# A nanobody against the transcriptional repressor NrdR

The starting design is a nanobody (VHH) that rests its three binding loops, the CDRs, on a largely helical surface of NrdR from Actinomycetota. All structures and outcomes here are model predictions, and experiments might show something different.

Target sequence: MRCPGCGSFDDKVVDSRQSEDGTSIRRRRSCLECQRRFTTFERLEEVPLMVVKRSGDREPFDRDKVVAGLMAATKSRPVSPEQLTDLVVSVEECARLEGSEISTEDVGRAVLEGLRDLDVVAAVRFASVYKEFDDLADFERELTELTQSSSSLTKATEPKRR

Starting nanobody: DVQLVESGGGLVQAGGSLRLSCAASGFAFGLYSMYWGRQAPGKGREWVSDISFSGGKKYYASSVKGRFTISRDNAKNTLYLQMNNLKPEDTALYYCVKRGFFLLENEPDVWGQGTQVTVSS

Modelled complex:
Amino acid sequence: MRCPGCGSFDDKVVDSRQSEDGTSIRRRRSCLECQRRFTTFERLEEVPLMVVKRSGDREPFDRDKVVAGLMAATKSRPVSPEQLTDLVVSVEECARLEGSEISTEDVGRAVLEGLRDLDVVAAVRFASVYKEFDDLADFERELTELTQSSSSLTKATEPKRR
Amino acid sequence: DVQLVESGGGLVQAGGSLRLSCAASGFAFGLYSMYWGRQAPGKGREWVSDISFSGGKKYYASSVKGRFTISRDNAKNTLYLQMNNLKPEDTALYYCVKRGFFLLENEPDVWGQGTQVTVSS
Repeated sequence: MRCPGCGSFDDKVVDSRQSEDGTSIRRRRSCLECQRRFTTFERLEEVPLMVVKRSGDREPFDRDKVVAGLMAATKSRPVSPEQLTDLVVSVEECARLEGSEISTEDVGRAVLEGLRDLDVVAAVRFASVYKEFDDLADFERELTELTQSSSSLTKATEPKRR
Repeated sequence: DVQLVESGGGLVQAGGSLRLSCAASGFAFGLYSMYWGRQAPGKGREWVSDISFSGGKKYYASSVKGRFTISRDNAKNTLYLQMNNLKPEDTALYYCVKRGFFLLENEPDVWGQGTQVTVSS
């Protein structure tokens, strides 16, 4: 590491301590040129999971936004916010194993598969609207309209068959 | 293009074991539910076992429950079927299947070419 005192890159680690949650390492370093001690932190680089819209535009995966959309879609259903959060975390984890970019379509399908296992009625309503959108943000807005009106659900599911 | 390549089939005596593998490519494997199907000679296709995208939920046909175990490795894009205590009625062509989107009319299941399992008595 570059010494903050003299600019030398020649140093040694004299102490290392892991954070309580194990996500970072605090290291105390001593410069071999000027003997100045300084502290550095190591953690895994957080690489954003990018969601590719049908338009080709890219946006970072927003866990809280996806959960909020699902909560709105399942308001009248026996599905807890914890179940929805666990589902979205599972989708995010699996998507990161596929790579740094994933399509909105693939994310939406995984969400629908998991939602079906929780409540099939919610999954049917979600799927009927989801296939008409380029991203999950537009879906959240349309689904809010759907929970206020059955005609919005009819519009979203016409005339395609499931 | 979606590719599903099954392997691990063969000839085995009754009571024996086999492990089938399916190498998947051309889609985001870790975001899709997968299943095994089979087709015995002169019969229609039969669902065998199903696994959720994360591997957290597993389902079995009554004829194989307790003998077969489905699993997946999303880091390797591979689906597995461990078959124990094999019976002559398990003789079939076994298929790896990418589950279609049940709510979209244009998203059918995609089947591999299959791997033959033959159980002699």

Numbering runs sequentially along each chain and follows no antibody scheme. In CDR1, A28 lies against target E98, while F29 and G30 make backbone hydrogen bonds to it. Binder L31 nestles among target C94, A95, I102, D106 and A110. Binder Y32 hydrogen-bonds to target D106 and R109, and binder S33 to target E113. In CDR2, F53 covers target L87, S90, V91, C94 and A110. In CDR3, F101 meets target R109 and L112, binder L103 and L104 touch target A127 and K131 respectively, and binder E107 forms a salt bridge with target R109.

Each mutant is built from and compared with the reference, the best design so far.

## The CDR3 loop

Q: What does E to S at position 105 of the binder do?

A: The mutant ranks about the same, so the reference stays. Neither side chain keeps a steady contact with the target, which probably explains why removing the charge matters little.

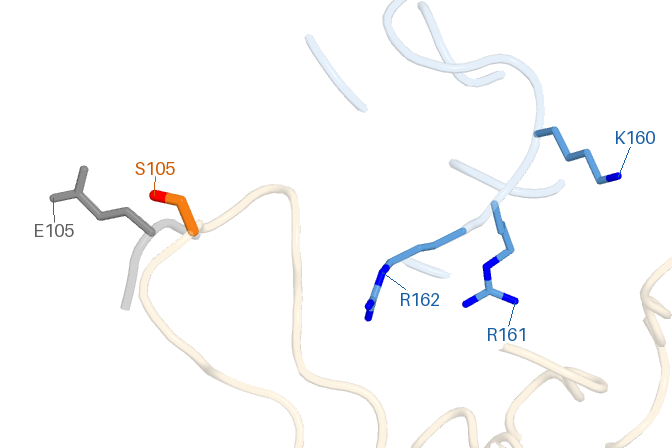
E to S at position 105, with the old side chain gray, the new one orange, and target K160, R161 and R162 blue. Dashes in these pictures mark polar contacts in a single prediction; some don't hold up in repeat predictions, and the text doesn't count them.

Q: How does L to F at position 104 fare?

A: Predicted binding is essentially unchanged, and L is kept. The leucine rests on target K131, whereas the phenylalanine rests on neighboring Y130, apparently an even trade.

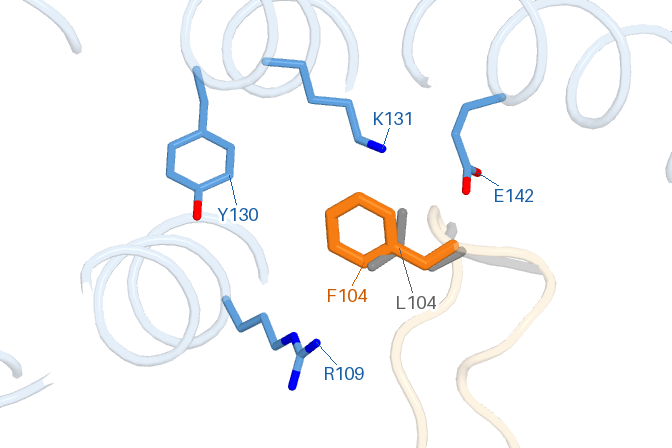
L to F at position 104 near target Y130 and K131, with the old binder overlaid on the new pose.

## The CDR1 loop

Q: What follows from A to G at position 28?

A: The mutant ranks far worse and is dropped. The alanine lies against target E98, while the glycine version has no reliable modelled placement. Losing the methyl group and loosening the backbone may both unsettle the loop.

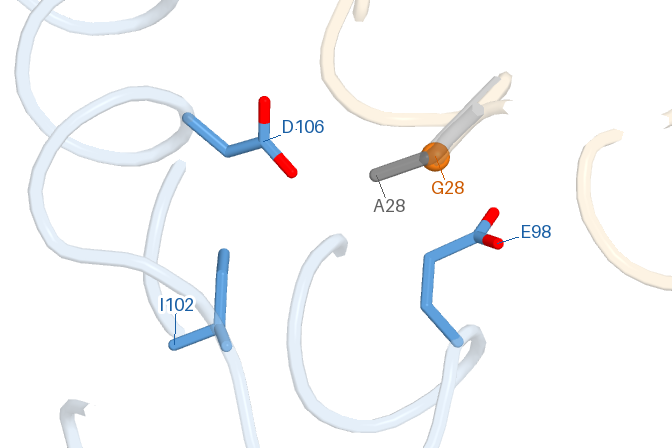
A to G at position 28, with target E98, I102 and D106.

Q: What about L to V at position 31, together with E to Y at position 105 in CDR3?

A: This is a far poorer predicted binder, and neither mutation is kept. Binder L31 fills a mostly nonpolar patch around target A95, I102 and A110, while binder E105 has no steady partner. The mutant's position on the target is uncertain. Shorter valine may fill the patch poorly, but the tyrosine could also contribute.

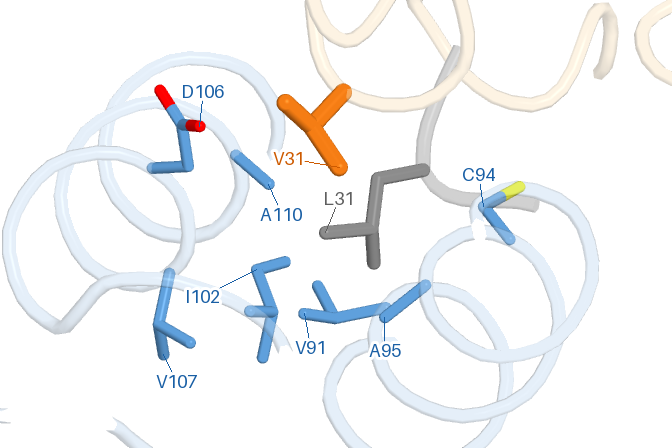
L to V at position 31, with target C94, A95, I102 and A110.

Q: How does L to H at position 31 compare with the reference?

A: It is predicted to bind much more weakly, so L stays. No dependable arrangement emerges to show new contacts. A flat, polar ring is plausibly a poor substitute for leucine against target A95 and I102.

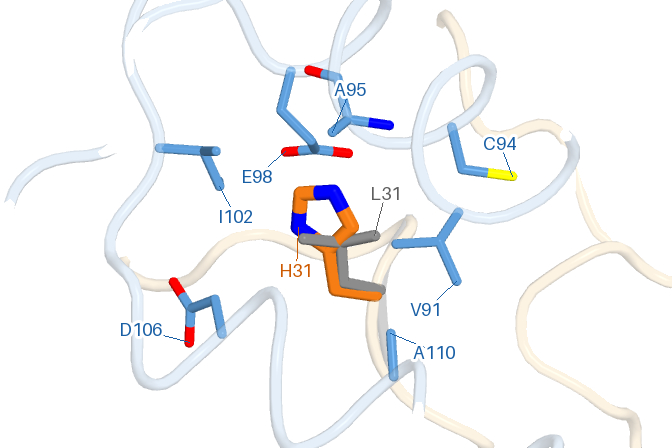
L to H at position 31, overlaid on the earlier design's pose beside target C94, A95 and I102.

## CDR3 and CDR2

Q: What happens with F to E at position 102, in CDR3?

A: The modelled interaction gets stronger, and this mutant becomes the reference. The phenylalanine only grazes target R162, whereas the glutamate forms a salt bridge with target R116. Binder F101 also settles against that arginine, and binder R99 gains a backbone hydrogen bond to target R109, though it nears the like charge of target R161. Exchanging an underused ring for a complementary charge probably helps.

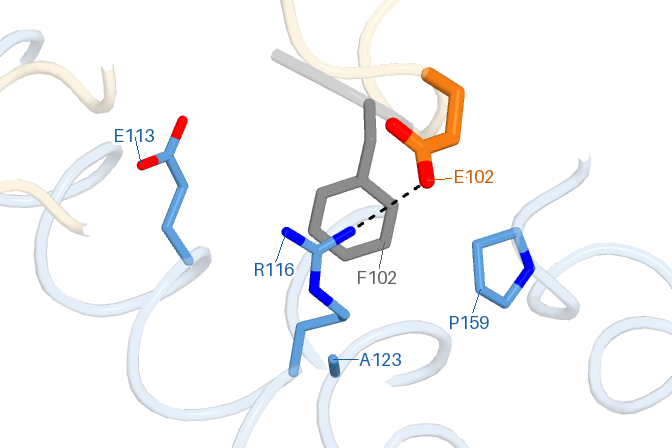
F to E at position 102, with target E113, R116 and A123.

Q: What is the effect of D to W at position 50, in CDR2?

A: It is expected to reduce affinity sharply, and D remains. The aspartate has no lasting target contact and the mutant cannot be placed with confidence, so contacts do not explain the result.

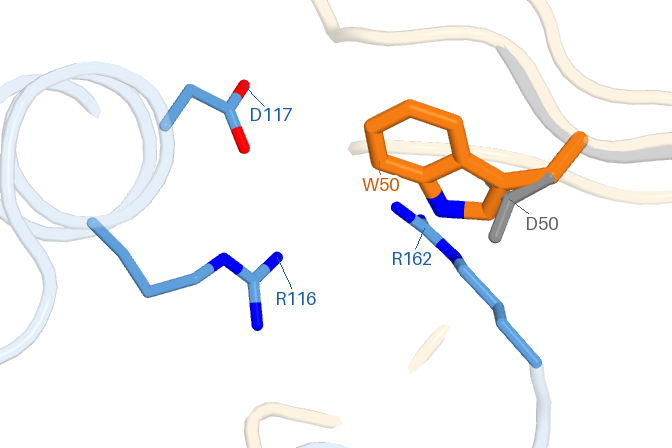
D to W at position 50, overlaid on the earlier design's pose beside target R116, D117 and R162.

Q: What comes of pairing S to N at position 54, in CDR2, with R to W at position 99, in CDR3?

A: The mutant is predicted to bind more tightly, and both mutations enter the reference. Binder S54 only brushes target S90 and C94, while N54 hydrogen-bonds to that serine. Binder R99 sits near the positive target residues R116 and R161. Tryptophan removes this likely repulsion, keeps the backbone hydrogen bond to target R109 and leans on target K160. Either mutation, or both, could supply the gain.

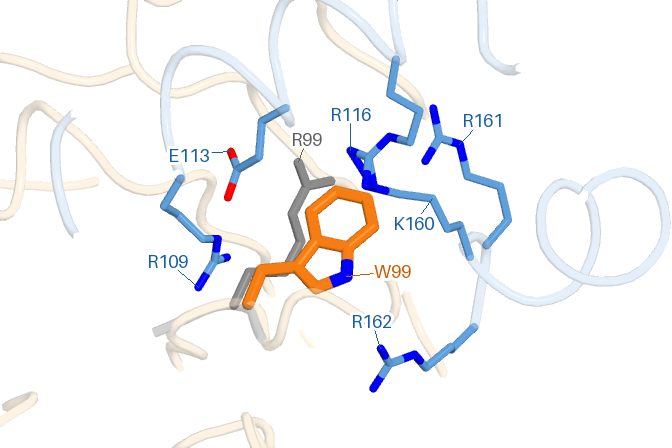
R to W at position 99, with target R109, R116, K160 and R161.

Q: How does E to R at position 102 turn out?

A: It ranks worse, so E is retained. In the current reference, binder E102 only skims target K160, and the arginine makes a salt bridge with target E158. However, binder W99 loses its backbone hydrogen bond to target R109, and binder Y32 loses its packing against target D106. These losses seem to outweigh the new charge pair.

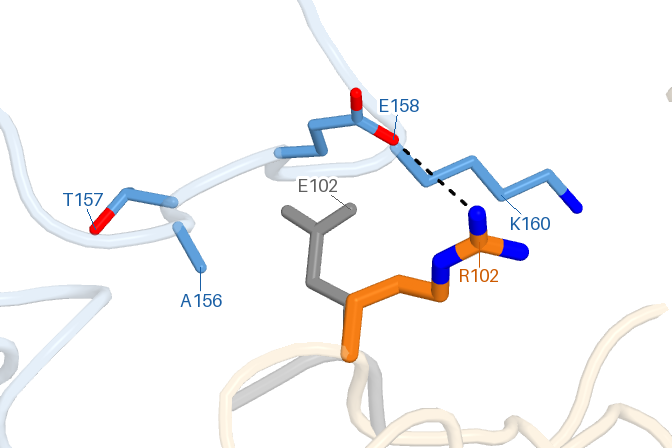
E to R at position 102, with target E158 and K160.

## CDR2 and CDR1 along the target helices

Q: What does N to V at position 54 do?

A: The modelled interaction gets much weaker, and N stays. Valine touches target L87 but has no polar group to keep the hydrogen bond to target S90. Binder F53 loses contact with target L87, and binder L31 and Y32 stop packing against target D106. This suggests that a branched, nonpolar residue here disturbs the fit of both loops.

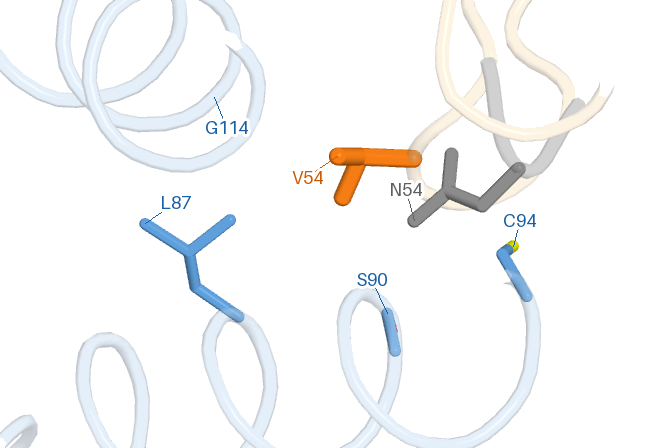
N to V at position 54, with target L87, S90 and C94.

Q: Where does Y to R at position 32, in CDR1, leave the design?

A: It is a poorer predicted binder, and the reference stands. The tyrosine hydrogen-bonds to target D106 and lies against both that residue and target R109. Arginine gains a salt bridge with target E113 but brings positive charge next to R109, which loses its contacts with binder W99 and L104. Repulsion and lost packing are likely causes.

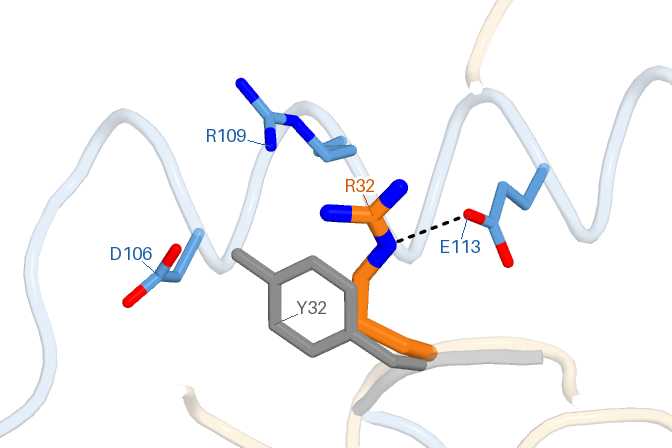
Y to R at position 32, with target D106, R109 and E113.

Q: What about G to S at position 30, also in CDR1?

A: This mutation is expected to enhance affinity and joins the reference. Serine keeps the glycine's backbone hydrogen bond to target E98, adds hydrogen bonds to E98 and the backbone of target C94, and touches target C94 and L97. Its small hydroxyl side chain appears well matched to the polar groups on this helix.

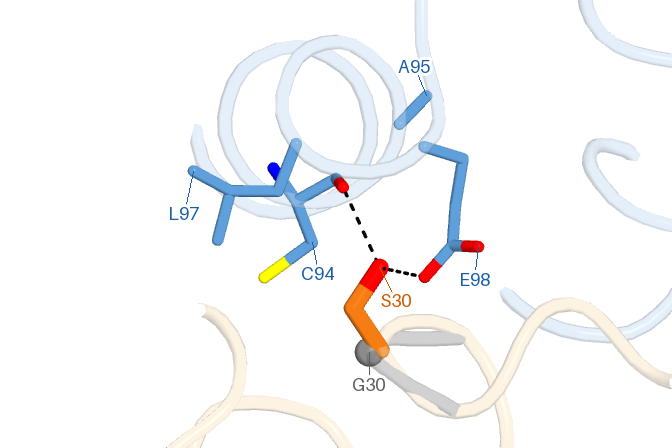
G to S at position 30, with target C94, L97 and E98.

Q: How do Y to W at position 35, in CDR1, and N to L at position 54 fare together?

A: The mutant ranks far worse, and neither is carried forward. Binder Y35 has no steady partner, while W35 reaches target R161. Leucine touches target S90 without the asparagine's hydrogen bond, binder S30 lets go of target C94, and binder F53 leaves target L87. The resemblance to the valine mutant points toward position 54, though the tryptophan may share responsibility.

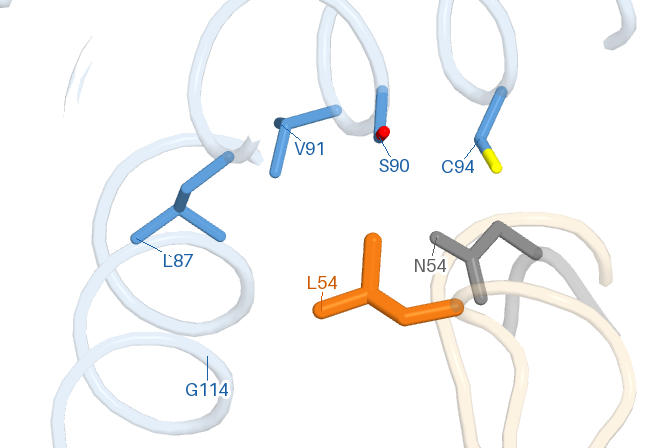
N to L at position 54, with target L87, S90 and C94.

## Charged and nonpolar positions across the loops

Q: What results from E to W at position 107, in CDR3?

A: Predicted binding is much weaker, so E stays. Tryptophan lies against target R109 but cannot replace the glutamate's salt bridge to it, and binder Y59 loses contact with target R162. Charge seems to matter more here than surface area.

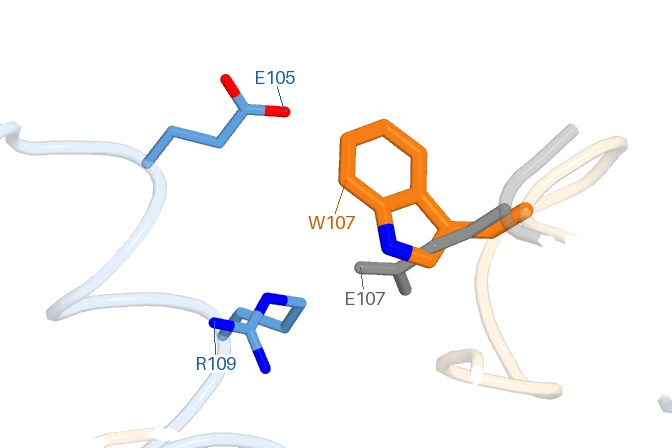
E to W at position 107, with the target's E105 and R109.

Q: What happens when F to N at position 29, in CDR1, accompanies F to L at position 53, in CDR2?

A: The result is a far poorer predicted binder, and both phenylalanines remain. In the reference, binder F29 makes a backbone hydrogen bond to target E98, and binder F53 covers target L87, V91 and C94. The mutant yields no trustworthy complex. One ring may support CDR1's shape while the other supplies nonpolar packing, but their effects cannot be separated.

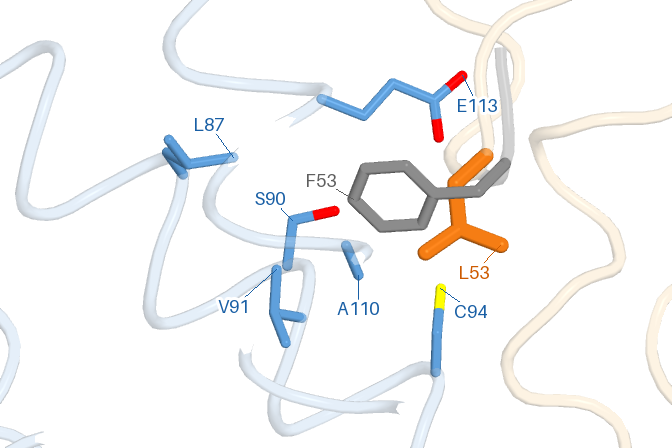
F to L at position 53, overlaid on the earlier design's pose beside target L87, V91 and C94.

Q: What is the combined effect of G to E at position 100 and L to E at position 103, both in CDR3?

A: The modelled interaction gets weaker, leaving the reference unchanged. Binder G100 scarcely meets target R109, while E100 makes a backbone hydrogen bond to target K160. At position 103, packing against target R116, A123 and V124 gives way to a salt bridge with R116. Meanwhile, target R109 loses its contact with binder F101 and its salt bridge with binder E107. Together, the glutamates appear to displace more than they add.

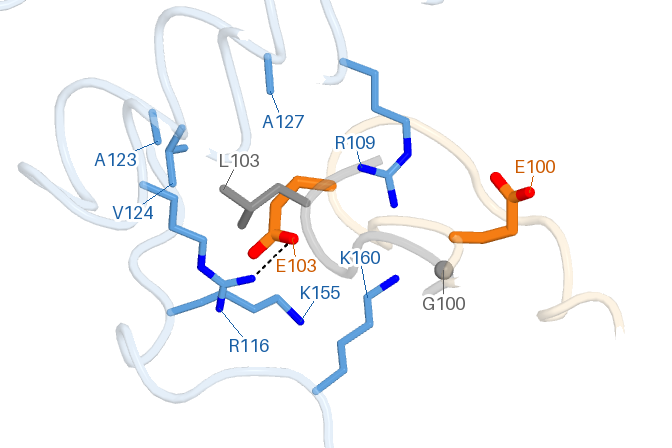
G to E at position 100 and L to E at position 103, with target R109, R116, A123, V124 and K160.

## The whole interface

The best design carries G to S at position 30, S to N at position 54, R to W at position 99 and F to E at position 102. It ranks far better than the start, and its interface is predicted with moderate confidence.

Final nanobody: DVQLVESGGGLVQAGGSLRLSCAASGFAFSLYSMYWGRQAPGKGREWVSDISFNGGKKYYASSVKGRFTISRDNAKNTLYLQMNNLKPEDTALYYCVKWGFELLENEPDVWGQGTQVTVSS

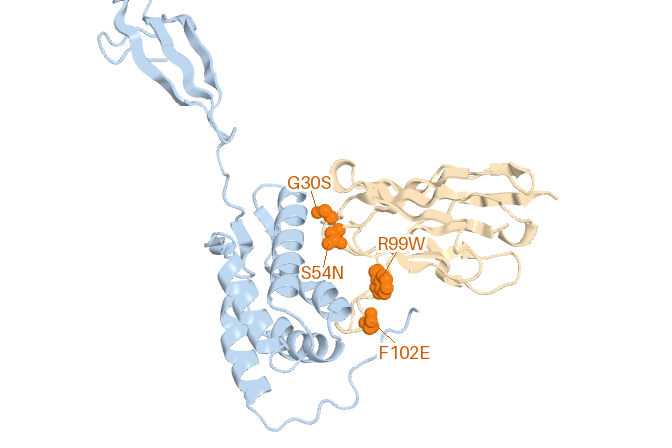
The final complex, with the target pale blue, the binder pale orange and side chains that differ from the start as orange spheres.

Along the target helix from L87 to E98, the predictions favor close nonpolar packing bordered by small hydrogen-bonding groups. On the binder, that means A28 and S30 beside target E98, L31 in the patch around target A95 and I102, and polar N54 facing target S90, with aromatic F53 retained alongside.

Around target R109 and R116, they favor acidic side chains at binder positions 107 and 102, supported by packing from binder Y32, F101 and L103. Neutral W99 fits this positive region, although its benefit is seen only together with N54. Binder position 104 accepts L or F, and position 105 accepts E or S.

The predictions disfavor glycine at binder position 28, histidine at 31, arginine at 32 or 102, tryptophan at 50 or 107, and nonpolar replacements for N54. Several poorer mutants gain a salt bridge while losing contacts with target R109, so a new interaction is best judged alongside those it displaces.